The surface covered by this nanobody lies on a VapC family toxin from a type II toxin-antitoxin system of an unclassified Mesorhizobium. It comprises one face of a helix near the N-terminus, a short loop carrying a glutamate, and a proline-rich C-terminal tail with a tryptophan.

Target sequence: MVDSSVALNWVMPDEDRALTEDLMDIVATTGAVVPALFRIEVGNSLLMGARRKRIEDGYIHEALDLIGQLPLRVDKSGADYIWDTTIDLAAAYGLTLYDATYLESAIRLELPLATLDAGLARAAKLAGVPSPWPQQHV

Starting nanobody, numbered sequentially rather than by an antibody scheme: QVQLVESGGGLVQAGGSLRLSCAASGFTSPIALMAWYRQAPGKEREWVAAIIVSTGNTKYADSVKGRFTISRDNAKNTVYLQMNSLKPEDTAVYYCYVLAEKYYWGQGTQVTVSA

Modelled complex:
């Protein structure tokens, strides 16, 4: 699993890629799984980046095309758990329901979870979900 | 069927060395990463070292950097952990970790470092 923070790191011109430097090679080998909300989160972040002059308006579609070339698959079953397992995980780990959607999919599918969000990364560690590329600070 | 077989654990005095091996077999999907984790009694499992199969890039936890070396035999799908200058704090069960279409854990091998 990769979240929007990792995907945005790959395409945003002002982000430090040292945080995700080897994840691209891992994803190229295995592919990655994302929840359905991933596309909304990425799209919204690029729109806000353009409104705040972080990126040019013309770059929005270029960034989306770059992310779209990655071997990403959607967890089509994740929506079935939102008002059951997912909301319980959100309550247990102090997550938003959006972040807990990633955690639920990673647990159910036995997938590692890559995120730059410290709260989600801590929750994943406590739940026994590994990072795809180990990091000491989480 | 996927199998991870760890070996090379044991009892050693502080300052000593051990070499762990993990033989991976039965994979039908490409392996992206091989790693070692460890778990001391009463503690959470923590990563120790990892290697990316396609690039050979390695990464180490700060607590083992300079003392441990991860390496891989390309022909055998085997990952090694050379552990030098061992300390009592290195005492743990060491687990092989392999990432392919999903993650896989080995059964673990005990490493005990006496003072």
């Amino acid at each position: 699993m990769v979240d929007s923070s990792v995907a945005l790191n790959w395409v945003m011109p002002d982000e430090d890629r040292a945080l995700t430097e080897d994840l691209m090679d891992i994803v190229a080998t295995t592919g990655a799984v994302v929840p359905a909300l991933f596309r909304i989160e990425v799209g919204n972040s690029l729109l806000m980046g353009a409104r705040r002059k972080r990126i040019e308006d013309g770059y929005i579609h270029e960034a989306l095309d770059l992310i779209g070339q990655l071997p990403l698959r959607v967890d089509k079953s994740g929506a079935d758990y939102i008002w059951d397992t997912t909301i319980d995980l959100a309550a247990a780990y102090g997550l938003t329901l959006y972040d807990a959607t990633y955690l639920e999919s990673a647990i159910r599918l036995e997938l590692p979870l890559a995120t730059l969000d410290a709260g989600l990364a801590r929750a994943a560690k406590l739940a026994g979900v590994p990072s795809p590329w180990p990091q000491q600070h989480v | 069927q996927v199998q991870l077989v760890e070996s090379g654990g044991g009892l050693v005095q502080a300052g000593g060395s051990l070499r762990l091996s993990c033989a991976a077999s039965g994979f039908t999907s490409p392996i992206a990463l091989m790693a070692w984790y460890r778990q001391a009694p009463g503690k959470e499992r923590e990563w120790v070292a990892a290697i990316i199969v396609s690039t050979g890039n390695t990464k180490y936890a700060d607590s083992v950097k300079g003392r441990f070396t991860i390496s891989r035999d390309n022909a055998k799908n085997t990952v090694y952990l050379q552990m030098n200058s061992l300390k009592p704090e290195d005492t743990a069960v060491y687990y092989c970790y392999v990432l392919a279409e999903k993650y896989y854990w080995g059964q673990g091998t005990q490493v005990t470092v006496s003072a």

Initially, the binder's CDR1 and CDR2 meet the target helix at D22, D25, I26 and T29, and the tail around W133. CDR3 covers target E110, L111, P112, P130 and P132. All structures and effects described here are computed predictions for the interface, not measurements. Each candidate is made from, and compared with, the baseline, the best design so far.

The first candidate is I52N/K102N. In CDR2, I52 rests against target D22, I26 and W133, while K102 in CDR3 forms a salt bridge with target E110. In this variant, the predicted interaction is weakened. N52 hydrogen-bonds to target D25 but leaves I26, and N102 loses the salt bridge. Either loss could outweigh the new hydrogen bonds.

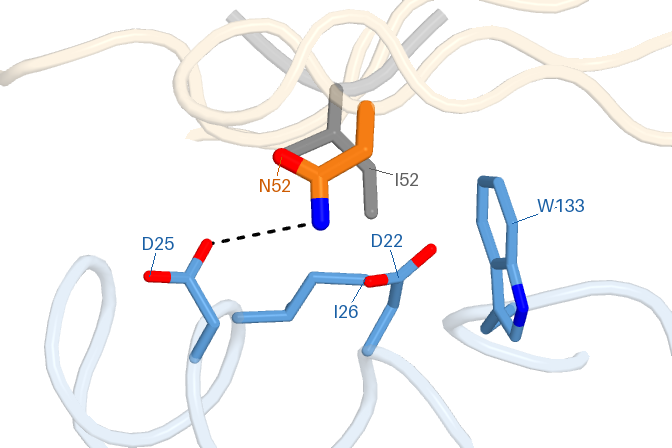
I52N beside target D22, D25, I26 and W133, with the old side chain gray, the new one orange and target residues blue. In every panel, a dashed line is a polar contact in that particular model; only those that persist from model to model count as bonds in the text.

I31N/I52T changes the same isoleucine along with CDR1's I31, which grazes target T29. This binder should bind far less avidly than the baseline. It cannot be placed reliably on the target, so no contacts are available to explain the drop.

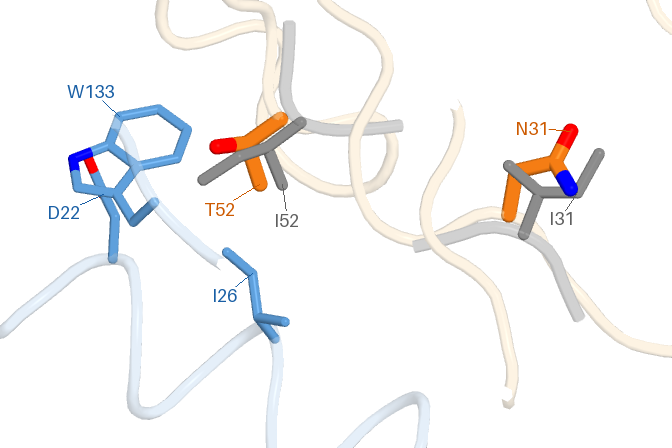
I31N/I52T with target D22, I26 and W133.

S54T adds a methyl group to a CDR2 serine that just reaches target D25. With it in place, predicted binding is about the same, and the edit is not kept. T54 only brushes target T29, which suggests a peripheral position.

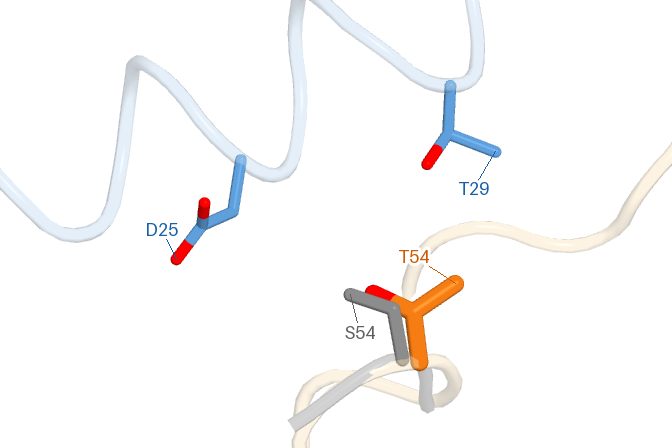
S54T with target D25 and T29.

I52V/N57S shortens two CDR2 side chains: the isoleucine between the target's helix and tail, and an asparagine hydrogen-bonded to target D22. The modelled interaction is weakened. Both new residues keep the old partners, so the contacts offer no clear cause, although smaller side chains may fit less snugly.

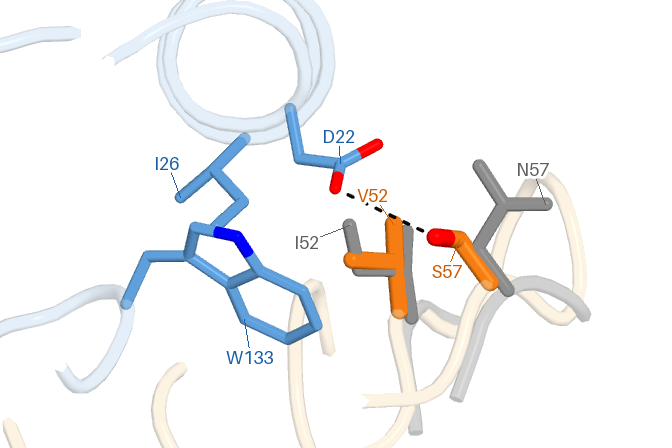
I52V/N57S with target D22, I26 and W133.

Y103H replaces a CDR3 tyrosine lying against target E110, L111, P112 and P130. The binder is expected to bind far more avidly, and it becomes the baseline. H103 keeps those partners and adds a backbone-to-backbone hydrogen bond with E110, while binder L33 reaches target I26. The smaller ring probably lets the main chains approach while still presenting a flat face to the prolines.

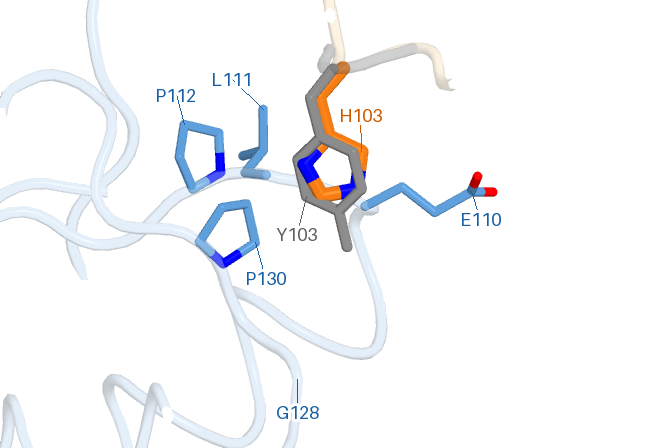
Y103H with target E110, L111, P112 and P130.

I52T/K102R alters the binder's contact with target D22, I26 and W133, and the lysine paired with target E110. With these edits, computed binding is weaker. R102 preserves the salt bridge but not the packing, T52 loses target D22, and binder T55 leaves target D25. Keeping the charge pair apparently does not make up for looser packing.

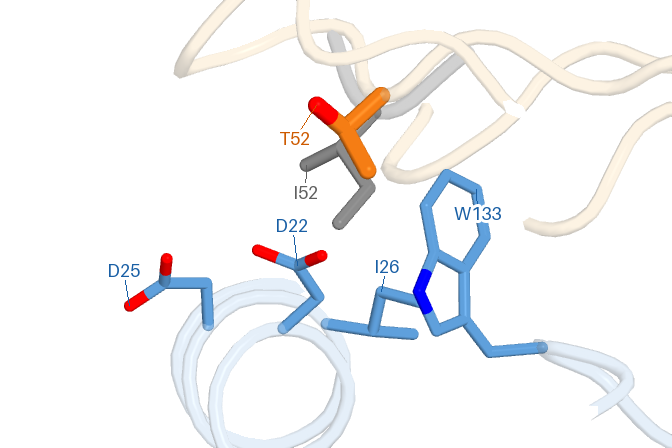
I52T with target D22, D25, I26 and W133.

A50L/H103K enlarges a CDR2 alanine touching target W133 and replaces the histidine on the target's E110 loop. The predicted interaction is greatly weakened, and no dependable binding arrangement emerges. Leucine may crowd the tryptophan, or flexible lysine may be a poor substitute for a ring.

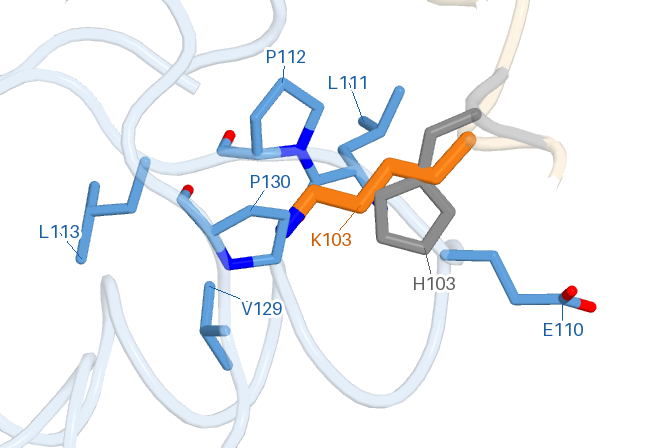
H103K laid onto the baseline pose, with target E110, L111, P112 and P130.

Y97W/L99H changes CDR3 residues that sit against target P130 and P112, respectively. This binder should bind far less avidly. Both contacts survive, and W97 also reaches P112, so the contacts leave the result unexplained. Extra bulk or a polar ring might suit this nonpolar patch poorly.

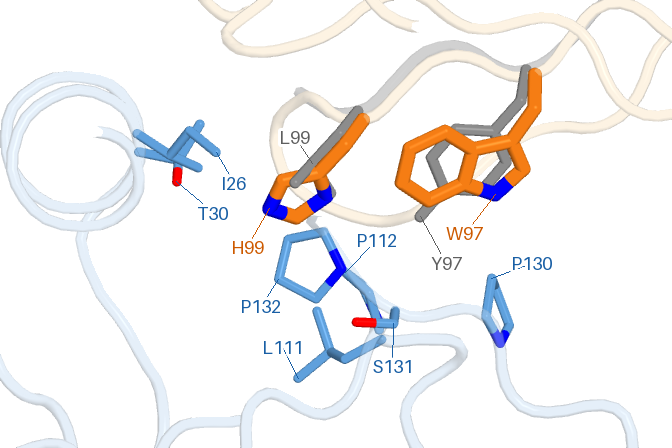
Y97W/L99H with target L111, P112, P130 and P132.

P30L/Y97D replaces a CDR1 proline skimming target T29 and T30, and the tyrosine on target P130. With this pair, binding is predicted to be far weaker, and the binder's placement is uncertain. Plausible causes are a less rigid CDR1 or a charge where a ring met proline.

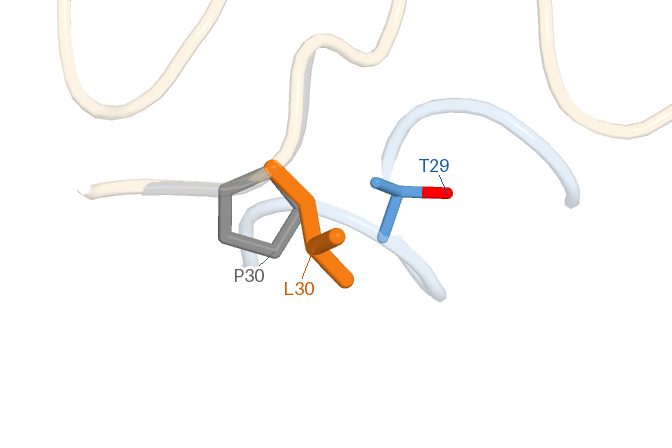
P30L laid onto the baseline pose, with target T29.

In L33M/K59R, both original residues touch target W133. CDR1's L33 also meets target I26, and CDR2's K59 hydrogen-bonds to the backbone of target P134. The modelled interaction is strengthened, and both edits enter the baseline. M33 additionally reaches target P132, while R59 bonds to the backbones of both W133 and P134. In the binder's framework, W47 and D62 gain contact with target Q135 and Q136, although Y37 loses a hydrogen bond to target S131. Methionine's reach and arginine's multiple hydrogen-bond donors may both suit the tail, but their effects cannot be separated.

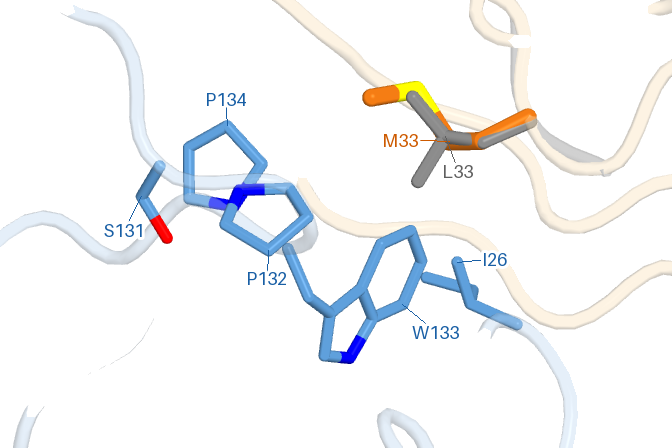
L33M with target I26, P132, W133 and P134.

S29Y/N57K changes a CDR1 serine with no lasting target contact and the asparagine bonded to target D22. This binder should bind about as avidly as the baseline, which is retained. Y29 finds no stable partner, and K57 forms a salt bridge with D22. An exposed charge pair may be worth little more than the hydrogen bond it replaces.

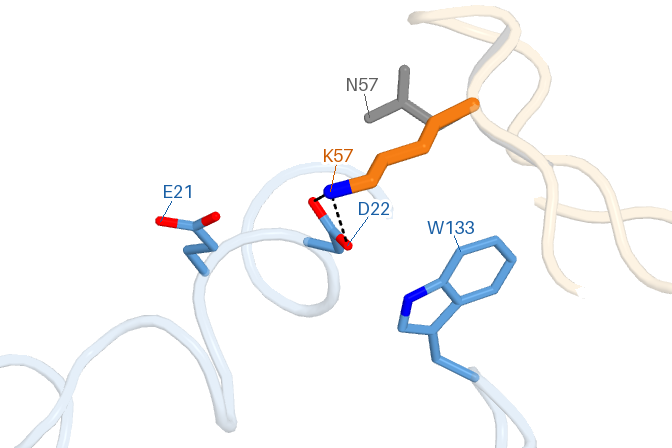
N57K with target E21, D22 and W133.

A32G/I51V trims a CDR1 alanine resting on target I26 and T29, and a CDR2 isoleucine at the fringe of target W133. With both in place, predicted binding is stronger, and they are carried forward. G32 and V51 make only glancing contacts, while binder R59 gains target Q135. The local contacts do not explain the improvement; the loops may settle differently.

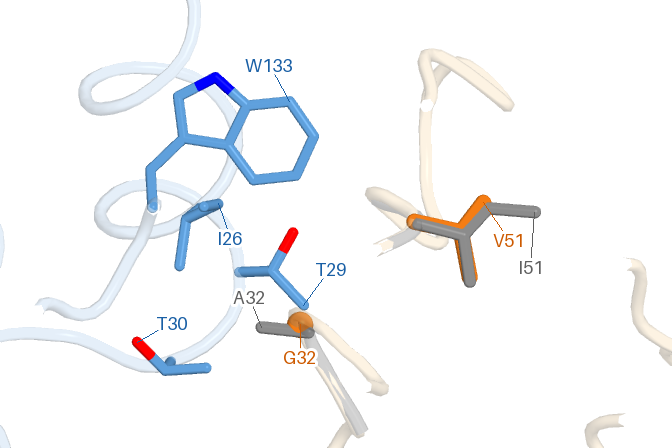
A32G/I51V with target I26, T29, T30 and W133.

I52V/T58L shortens the isoleucine spanning the target's helix and tail, and replaces a CDR2 threonine that grazes target W133. The computed interaction is greatly weakened. L58 has no persistent contact, and binder V52, M33 and A50 all lose W133, as does a hydrogen bond from R59. Gains elsewhere, including a salt bridge from R59 to target D22, seem unable to offset this loosening around the tryptophan.

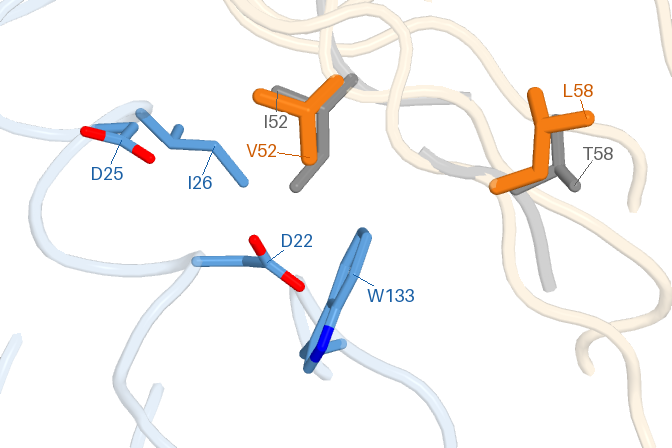
I52V/T58L with target D22, D25, I26 and W133.

P30E/E101N changes the proline near target T29 and T30, and a CDR3 glutamate that makes a backbone hydrogen bond to target R73. This binder is expected to bind far less avidly, and it has no reliable pose. Both candidates lacking binder P30 fare badly, hinting that it shapes CDR1, though neither isolates it.

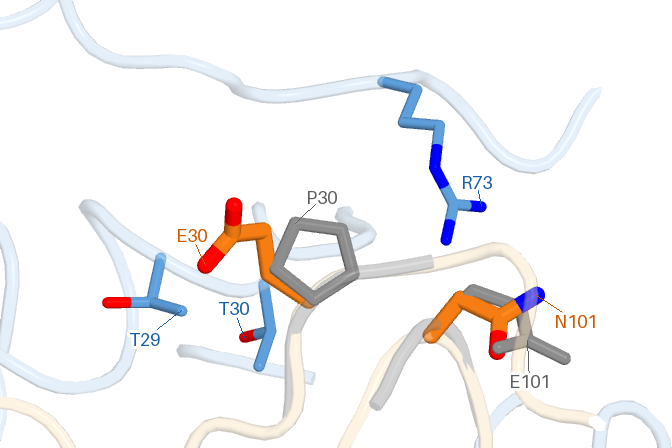
P30E/E101N laid onto the baseline pose, with target T29, T30 and R73.

T55V exchanges a hydroxyl for a methyl where CDR2 lies against target D25. With this edit, predicted binding is far weaker. V55 still touches D25, but despite some gains elsewhere, binder M33, A50 and I52 all lose target W133. The hydroxyl may suit the acidic surroundings and help position CDR2, so that removing it disturbs packing farther away.

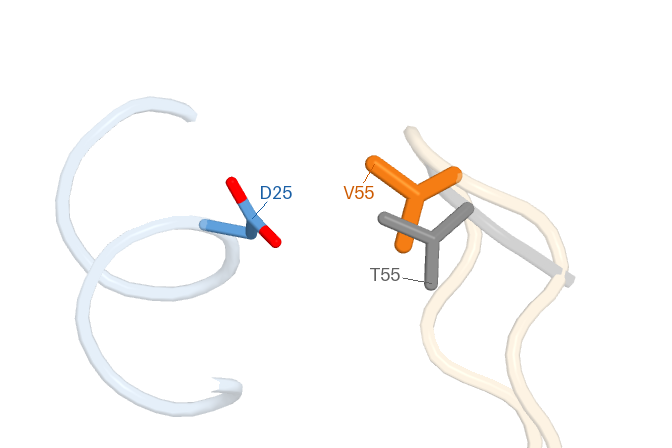
T55V with target D25.

The best design overall carries A32G/L33M/I51V/K59R/Y103H. Its interface is confidently modelled, and it is predicted to bind far more strongly than the starting nanobody.

Final sequence: QVQLVESGGGLVQAGGSLRLSCAASGFTSPIGMMAWYRQAPGKEREWVAAVIVSTGNTRYADSVKGRFTISRDNAKNTVYLQMNSLKPEDTAVYYCYVLAEKHYWGQGTQVTVSA

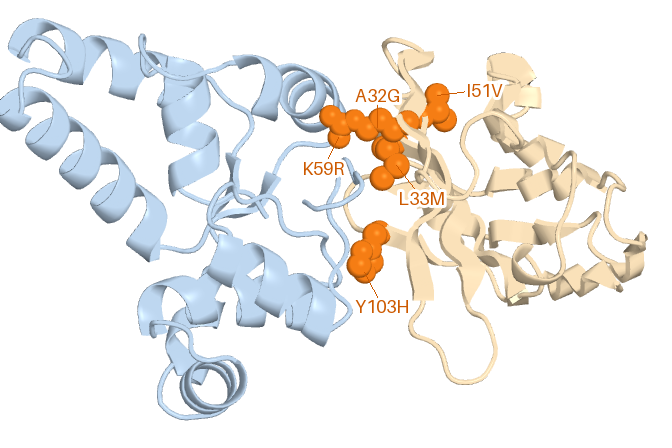
The final complex, with the target pale blue, the binder pale orange and side chains that differ from the start as orange spheres.

The predictions favor a binder that encloses target W133 with nonpolar side chains: methionine at 33, a small alanine at 50 and isoleucine at 52, with arginine at 59 bonding to the tail's backbone. Facing the acidic helix, they favor threonine over valine at binder position 55, and accept asparagine or lysine at 57. Along the target's E110 loop and nearby prolines, histidine at 103 is the clearest single gain, accompanied by binder Y97, L99 and a positive K102. Smaller residues at binder positions 32 and 51 are favored as a pair.

The predictions discourage replacing binder I52, P30 or Y97, although each was changed only alongside another edit. They also warn against accepting a new salt bridge at the price of packing around the target's tryptophan.